# Designing a minibinder against a Spartinivicinus Hpt domain

The target is an Hpt domain-containing protein from Spartinivicinus, possibly just one domain of it. Its binding site is mostly helical and mixes nonpolar and charged side chains.

Target sequence: MIESHVDLDAILELKAVMEDEFAMLVETFMRDSSMRIEGMASAIAESDAYRLRELAHSMKGSCFNMGIMPLGNMCLTLEEKGKKGDIRGTETVLADIEQEYKLVEGFLKSTIN

The starting binder has 78 residues and meets this site with two helices.

Starting sequence: KRFRRGGGEEEENAELKELLEIVRKLIREVLEEVREALEEMEESGEDDDDDTTKIIEEAFEVVGALVKILRELKELMR

This is the structural model for those sequences.
Amino acid sequence: MIESHVDLDAILELKAVMEDEFAMLVETFMRDSSMRIEGMASAIAESDAYRLRELAHSMKGSCFNMGIMPLGNMCLTLEEKGKKGDIRGTETVLADIEQEYKLVEGFLKSTIN
Amino acid sequence: KRFRRGGGEEEENAELKELLEIVRKLIREVLEEVREALEEMEESGEDDDDDTTKIIEEAFEVVGALVKILRELKELMR
């Protein structure tokens, strides 16, 4: 159920009010999110808790602004671990983020075709 | 202006439609800046440039605020 992964009403409202610019917003979100996920993987591999915190914080913000709450909450979890300097378990959270992002990405691509 | 009437609904809708267009234009300009920043990151190979990352963060915050304004304007058109 896509409604459990995104605020469908919010996304459809965004599409309606943004008209031609909606595709640009979605494409921008997807490029930015992909780059941040890659960055978070690198930060975890290097045990760089500060960089992990900063990337997760940014992606959390983008997700919340788009109404993509479960993905944003997973980013919040990773941000909190980064704040504590606790790298343990972050690979599992990132795997959850990657899986959730794949679902969200598929949906978002369908809104702009 | 305590009293208004006449053809107010059609004129209010036209004015609100103009405001919506202005907000859309602002969103497009912000997204163009983000797209340019992302292209620079890809060409340079620097994924974690702090200045570029902050520009993108601020842009999405601006987009979120503008979308909220668009939603409020649409409710006023009802």

All structures and binding effects here are inferred by computation, not observed. Each variant is built from, and compared with, the best design so far, called the current lead. Substitutions are always in the binder.

## Around target Leu14, Met24 and Thr28

Problem: Would Val67 to Leu, in helix 2, weaken or strengthen binding?

Solution: Strengthen it, by prediction, so this variant becomes the lead. Valine touches only target Leu14, while leucine also reaches Met18 and Leu25, probably filling this nonpolar patch better.

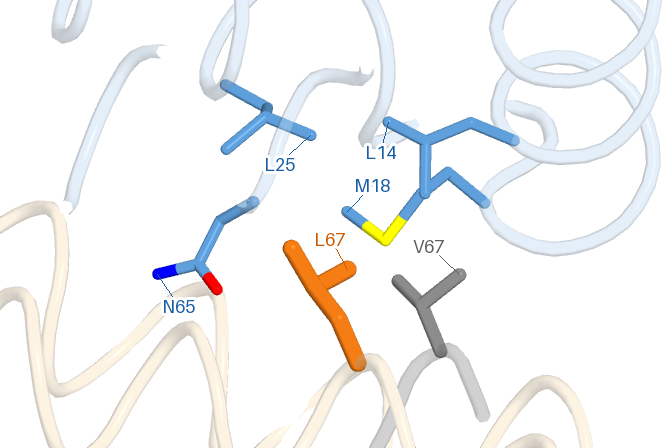
Val67 to Leu near target Leu14, Met18 and Leu25, with the old side chain gray, the new one orange and target residues blue. Here and below, any dashes link polar atoms that lie close in one sampled model; the text goes by what most predictions agree on, which may be fewer bonds.

Problem: Is Glu32 to Trp, in helix 1, bad news for binding?

Solution: Neither good nor bad, as modelled, and the lead stands. Both side chains rest on target Met24, and the large ring finds no further partner.

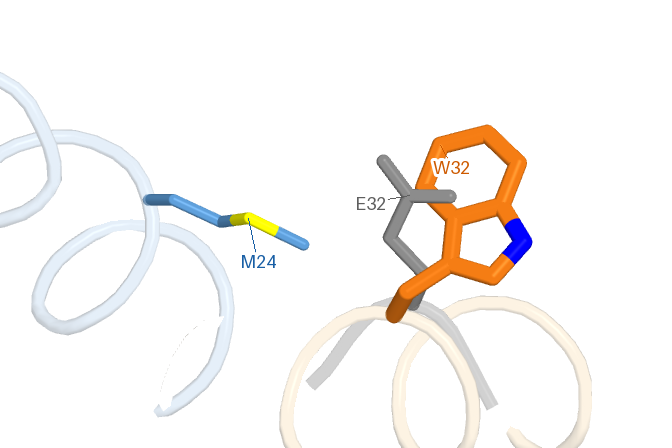
Glu32 to Trp beside target Met24.

Problem: How does predicted affinity respond to Arg35 to Asn, in helix 1?

Solution: It rises, and the substitution is kept. Arginine touches target Met24 and Thr28 but brings its positive charge near Arg31. Neutral asparagine hydrogen-bonds to Thr28 and removes that repulsion, either of which may help.

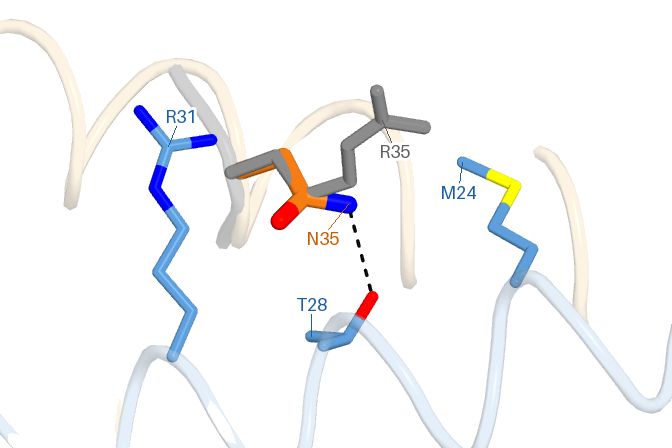
Arg35 to Asn among target Met24, Thr28 and Arg31.

Problem: Would Ile27 to Val in helix 1, with Arg71 to Lys in helix 2, bind more weakly or more strongly?

Solution: Probably neither; the prediction is roughly equal, so neither is kept. Valine retains isoleucine's contact with target Met18. Lysine retains arginine's with target Leu14 and adds Glu13.

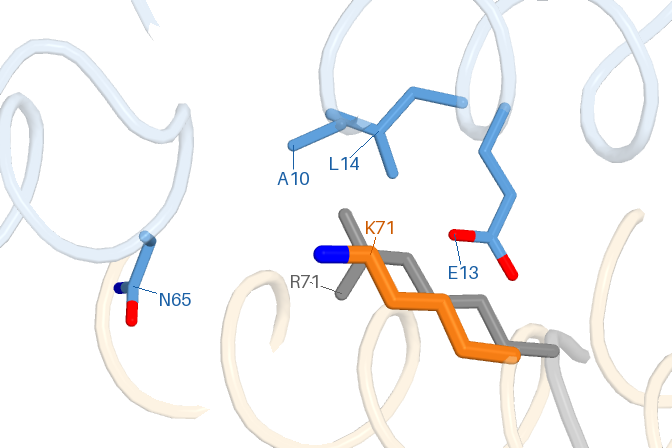
Arg71 to Lys near target Ala10, Glu13, Leu14 and Asn65.

## The flanks near target Arg31 and Val17

Problem: Do Leu38 to Lys and Glu39 to Trp, both in helix 1, spell trouble?

Solution: Yes, predicted binding worsens, and both are dropped. Leucine lies against target Arg31, Asp32 and Met35; lysine forms a salt bridge with Asp32 but leaves Arg31. Glutamate only grazes Arg31, and tryptophan finds no stable partner. This variant cannot separate their effects.

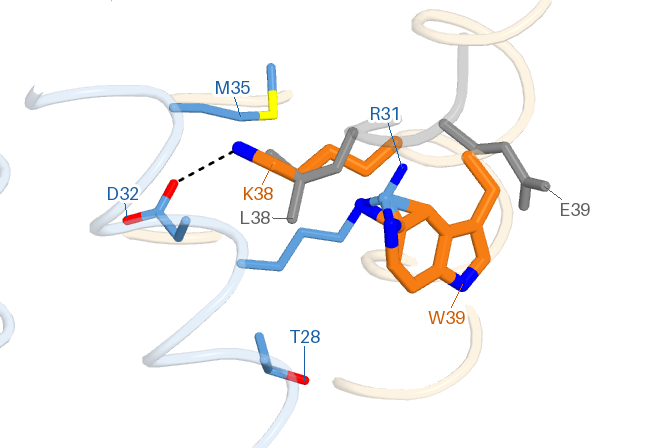
Leu38 to Lys and Glu39 to Trp, with target Arg31, Asp32 and Met35.

Problem: What happens to predicted affinity with Arg24 to Phe, in helix 1?

Solution: It falls, so arginine stays. Arginine hydrogen-bonds to the backbone of target Val17 and pairs with Glu19. Phenylalanine touches Val17, Met18 and Glu19 but can make neither polar bond, the likely cost.

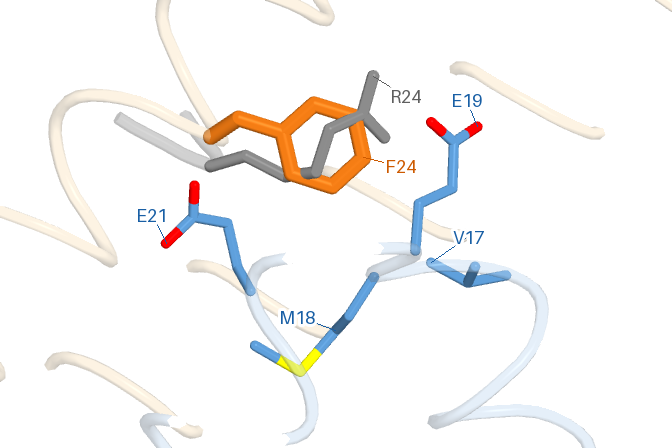
Arg24 to Phe near target Val17, Met18 and Glu19.

Problem: Would Glu75 to Asp, in helix 2, loosen or tighten binding?

Solution: Neither, in the model, and the lead is unchanged. The shorter acid still places a negative charge near target Glu13.

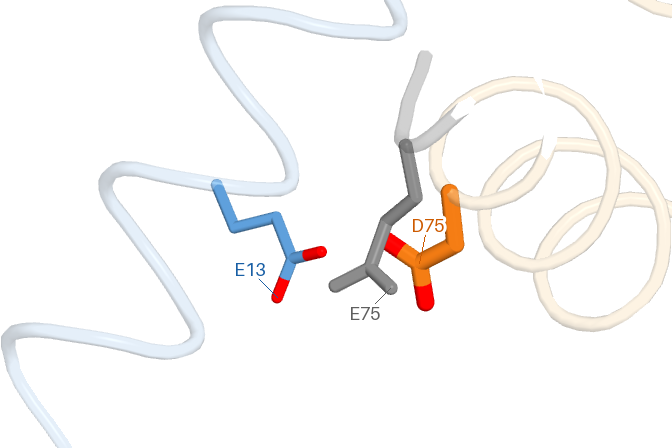
Glu75 to Asp near target Glu13.

Problem: Is Leu70 to Gln, in helix 2, bad news?

Solution: Yes, binding is predicted to weaken, so leucine stays. It covers target Val17 and Met18, while glutamine holds only Val17, and binder Arg24 loses its salt bridge to target Glu19. A polar amide seems ill suited to these greasy neighbours.

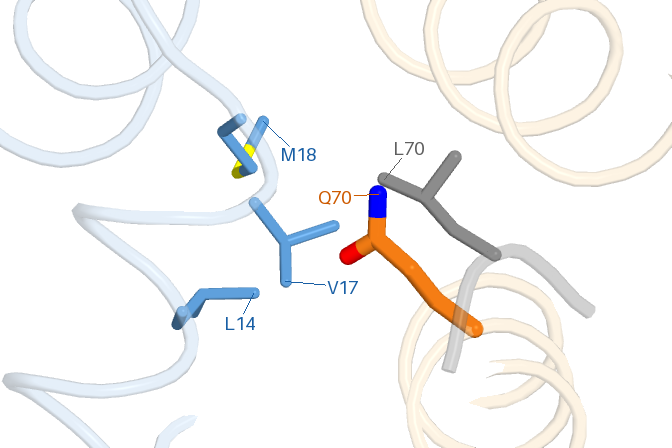
Leu70 to Gln near target Leu14, Val17 and Met18.

## The middle of the interface and its rim

Problem: How does Phe60 to Trp, in helix 2, change predicted affinity?

Solution: It rises, giving a new lead. In the preceding lead, phenylalanine contacts target Thr28 and Asp32. Tryptophan also spans Leu25, Phe29 and Ser62 and hydrogen-bonds to Asp32, with a backbone hydrogen bond to Asn65. Its broader ring and NH donor plausibly suit this partly polar surface.

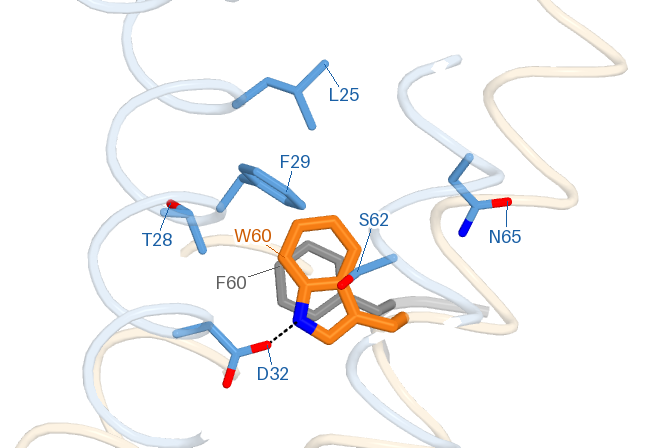
Phe60 to Trp among target Leu25, Thr28, Phe29, Asp32, Ser62 and Asn65.

Problem: Would Ile27 to Val alone bind more weakly or more strongly?

Solution: About equally, by prediction, so isoleucine remains. Valine still reaches target Met18, suggesting the extra carbon matters little.

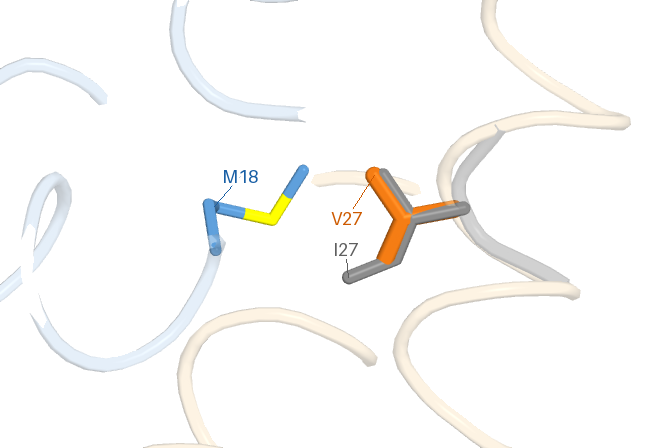
Ile27 to Val beside target Met18.

Problem: Does Leu38 to Lys alone spell trouble?

Solution: Yes, predicted binding is far worse, and the variant is dropped. Lysine again pairs with target Asp32, touches Met35 and loses Arg31. The salt bridge apparently cannot replace leucine's nonpolar fit.

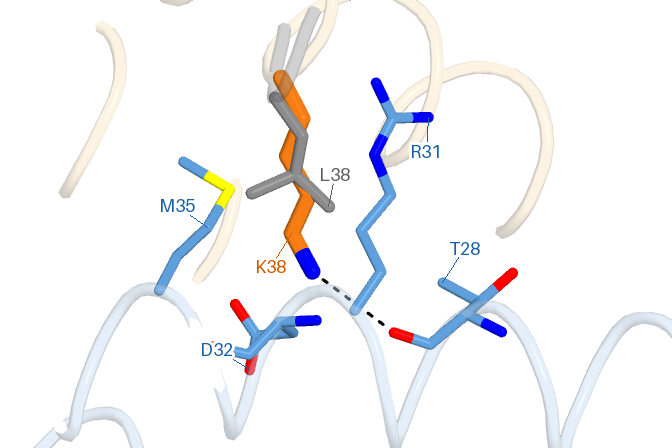
Leu38 to Lys near target Arg31, Asp32 and Met35.

Problem: What does Arg28 to Lys, in helix 1, do to predicted affinity?

Solution: It holds steady, and the lead stands. Lysine still touches target Glu21 but loses arginine's salt bridge to it and the contact with Met24, so these seem dispensable.

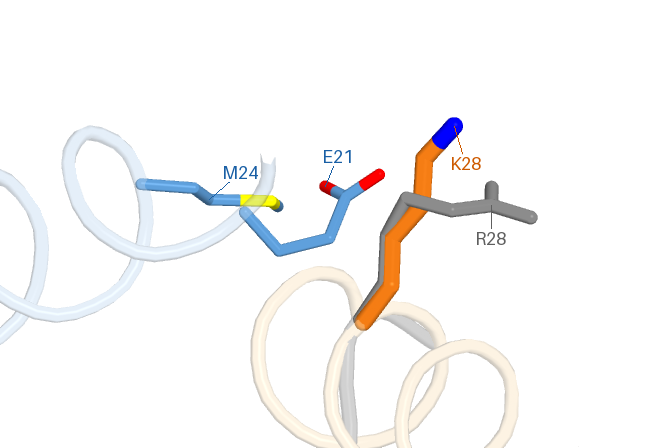
Arg28 to Lys near target Glu21 and Met24.

Problem: Would Glu39 to Lys weaken or strengthen binding?

Solution: Neither is predicted, so glutamate stays. Both residues merely brush target Arg31, which may be why reversing the charge matters little.

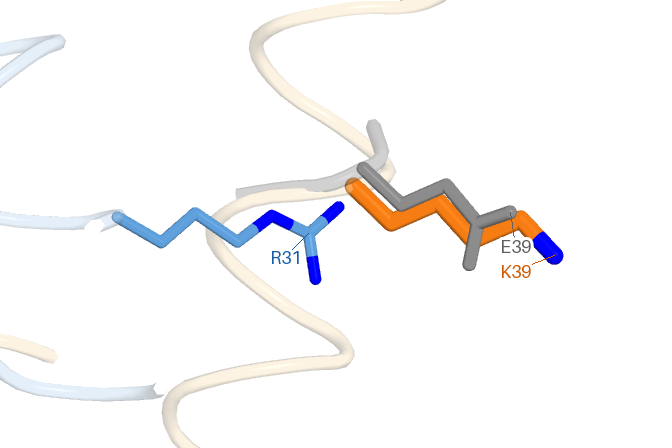
Glu39 to Lys near target Arg31.

Problem: Is Val34 to Leu, in helix 1, bad news?

Solution: Neither good nor bad in the model, and it is not kept. Leucine rests on target Thr28 just as valine does.

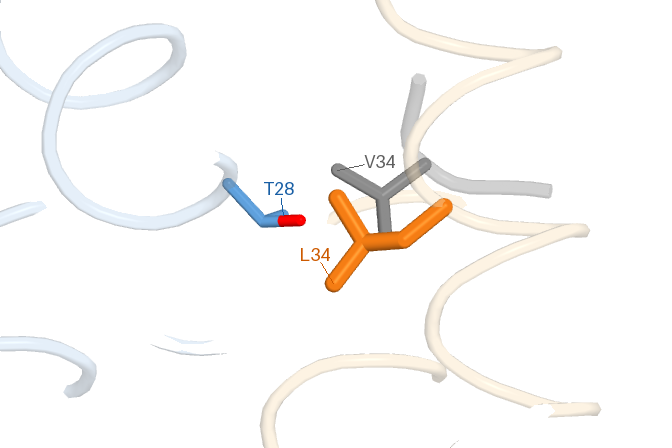
Val34 to Leu beside target Thr28.

## Along helix 2 and across to helix 1

Problem: How does predicted affinity respond to Thr53 to Asn with Arg71 to Lys, both in helix 2?

Solution: It rises, and both enter the lead. Threonine skims target Arg36, and asparagine also skims Leu55. Lysine settles against target Glu13 and Leu14, which arginine only grazes in the preceding lead. Neither substitution is tested alone, and Lys71 appeared earlier in a neutral pair, so the credit stays unassigned.

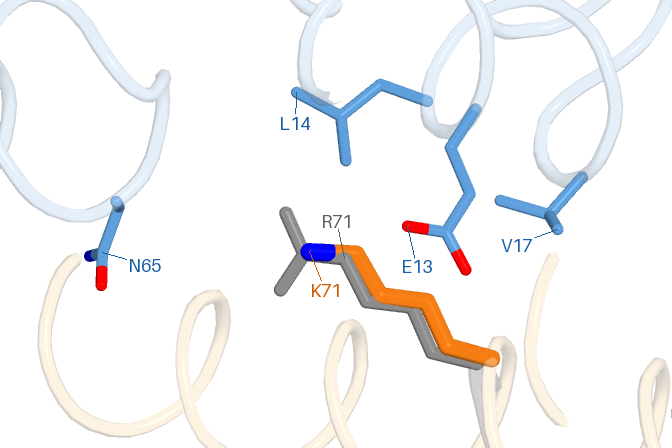
Arg71 to Lys near target Glu13, Leu14, Val17 and Asn65.

Problem: Would Leu70 to Lys loosen or tighten binding?

Solution: Loosen it greatly, by prediction, so leucine stays. Lysine gives up target Met18 and hydrogen-bonds to the Val17 backbone, while binder Arg24 loses that bond and trades target Glu19 for Glu21. As with glutamine, a polar group here seems to cost nonpolar contact and unsettle Arg24.

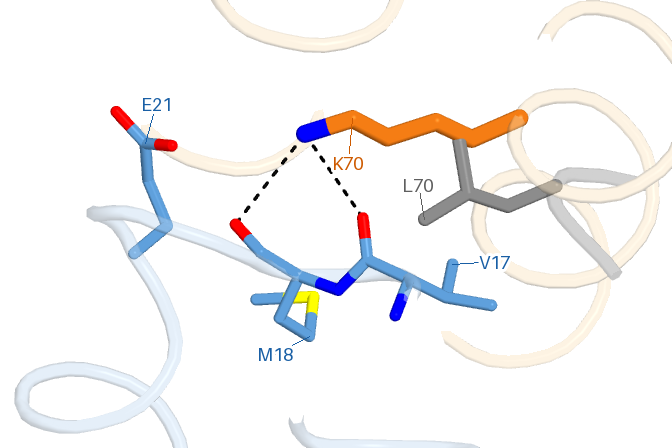
Leu70 to Lys near target Val17, Met18 and Glu21.

Problem: Does Leu67 to Trp spell trouble?

Solution: No, predicted binding is about the same, and the lead stands. Tryptophan keeps target Leu14 but exchanges Met18 and Leu25 for Ala10, Ile11 and Met66. One nonpolar patch may compensate for another.

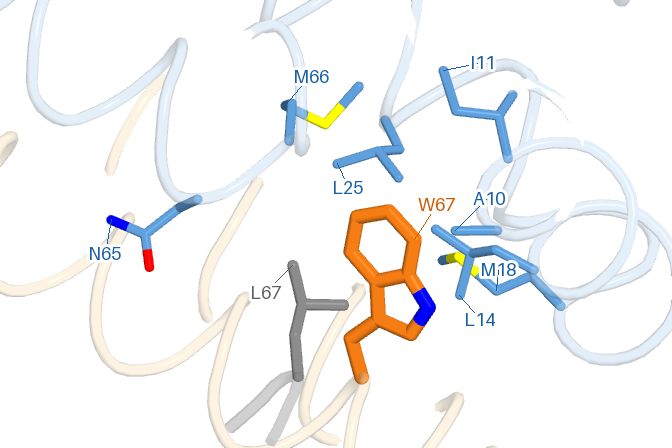
Leu67 to Trp among target Ala10, Ile11, Leu14, Met18, Leu25 and Met66.

Problem: What happens to predicted affinity with Leu38 to Glu and Leu70 to Trp together?

Solution: It falls sharply, and both are dropped. Glutamate keeps leucine's neighbours but puts a negative charge beside target Asp32. Tryptophan adds target Leu14 to Val17 and Met18. Charge repulsion is a plausible cause, but the bulky ring could also contribute.

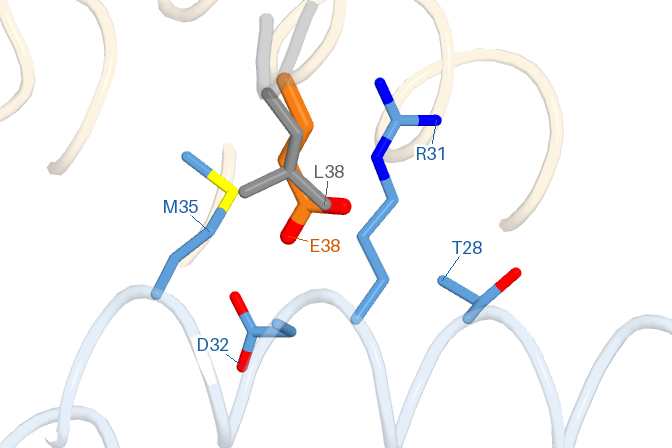
Leu38 to Glu near target Arg31, Asp32 and Met35.

Problem: Would Val34 to Ala bind more weakly or more strongly?

Solution: Roughly equally, as modelled, so valine remains. Alanine hardly reaches target Thr28. With leucine also neutral here, this contact appears to contribute little.

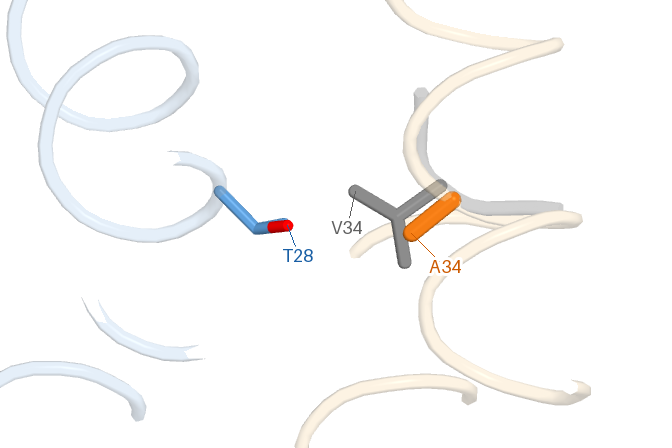
Val34 to Ala beside target Thr28.

## The interface as a whole

The best design carries Arg35 to Asn, Thr53 to Asn, Phe60 to Trp, Val67 to Leu and Arg71 to Lys. It is predicted to bind far better than the starting design, and its interface is modelled with confidence.

Final sequence: KRFRRGGGEEEENAELKELLEIVRKLIREVLEEVNEALEEMEESGEDDDDDTNKIIEEAWEVVGALLKILKELKELMR

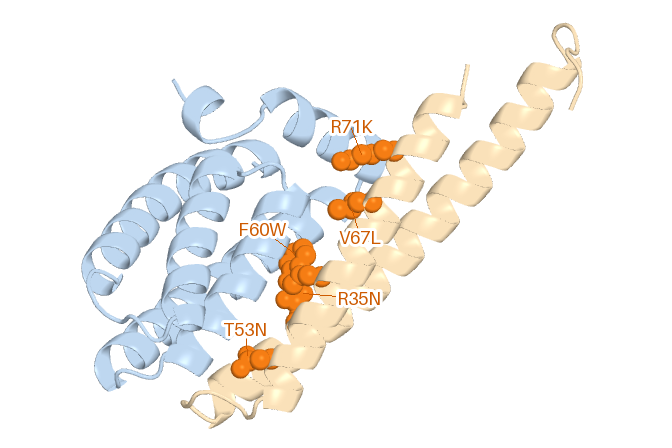
The final complex, with the target pale blue, the binder pale orange and side chains that differ from the start as orange spheres.

The predictions favor a largely nonpolar interface supported by well-placed polar bonds. On the binder, they favor Leu38 against target Arg31, Asp32 and Met35, Leu70 over target Val17 and Met18, and a nonpolar residue larger than valine at position 67, beside target Leu14. Binder position 60 does better with tryptophan, which combines broad contact with a hydrogen bond to target Asp32.

Among the binder's polar residues, they favor Arg24 for the target's Val17 backbone and Glu19, and neutral Asn35 beside target Thr28 and Arg31. Asn53 and Lys71 are supported only as a pair. Binder positions 27, 28, 32, 34, 39 and 75 tolerate the single substitutions tried, without predicted gain.

The predictions argue against charge at binder position 38, polar or charged side chains at 70, and an aromatic ring in place of Arg24, even where the replacement offers a new contact.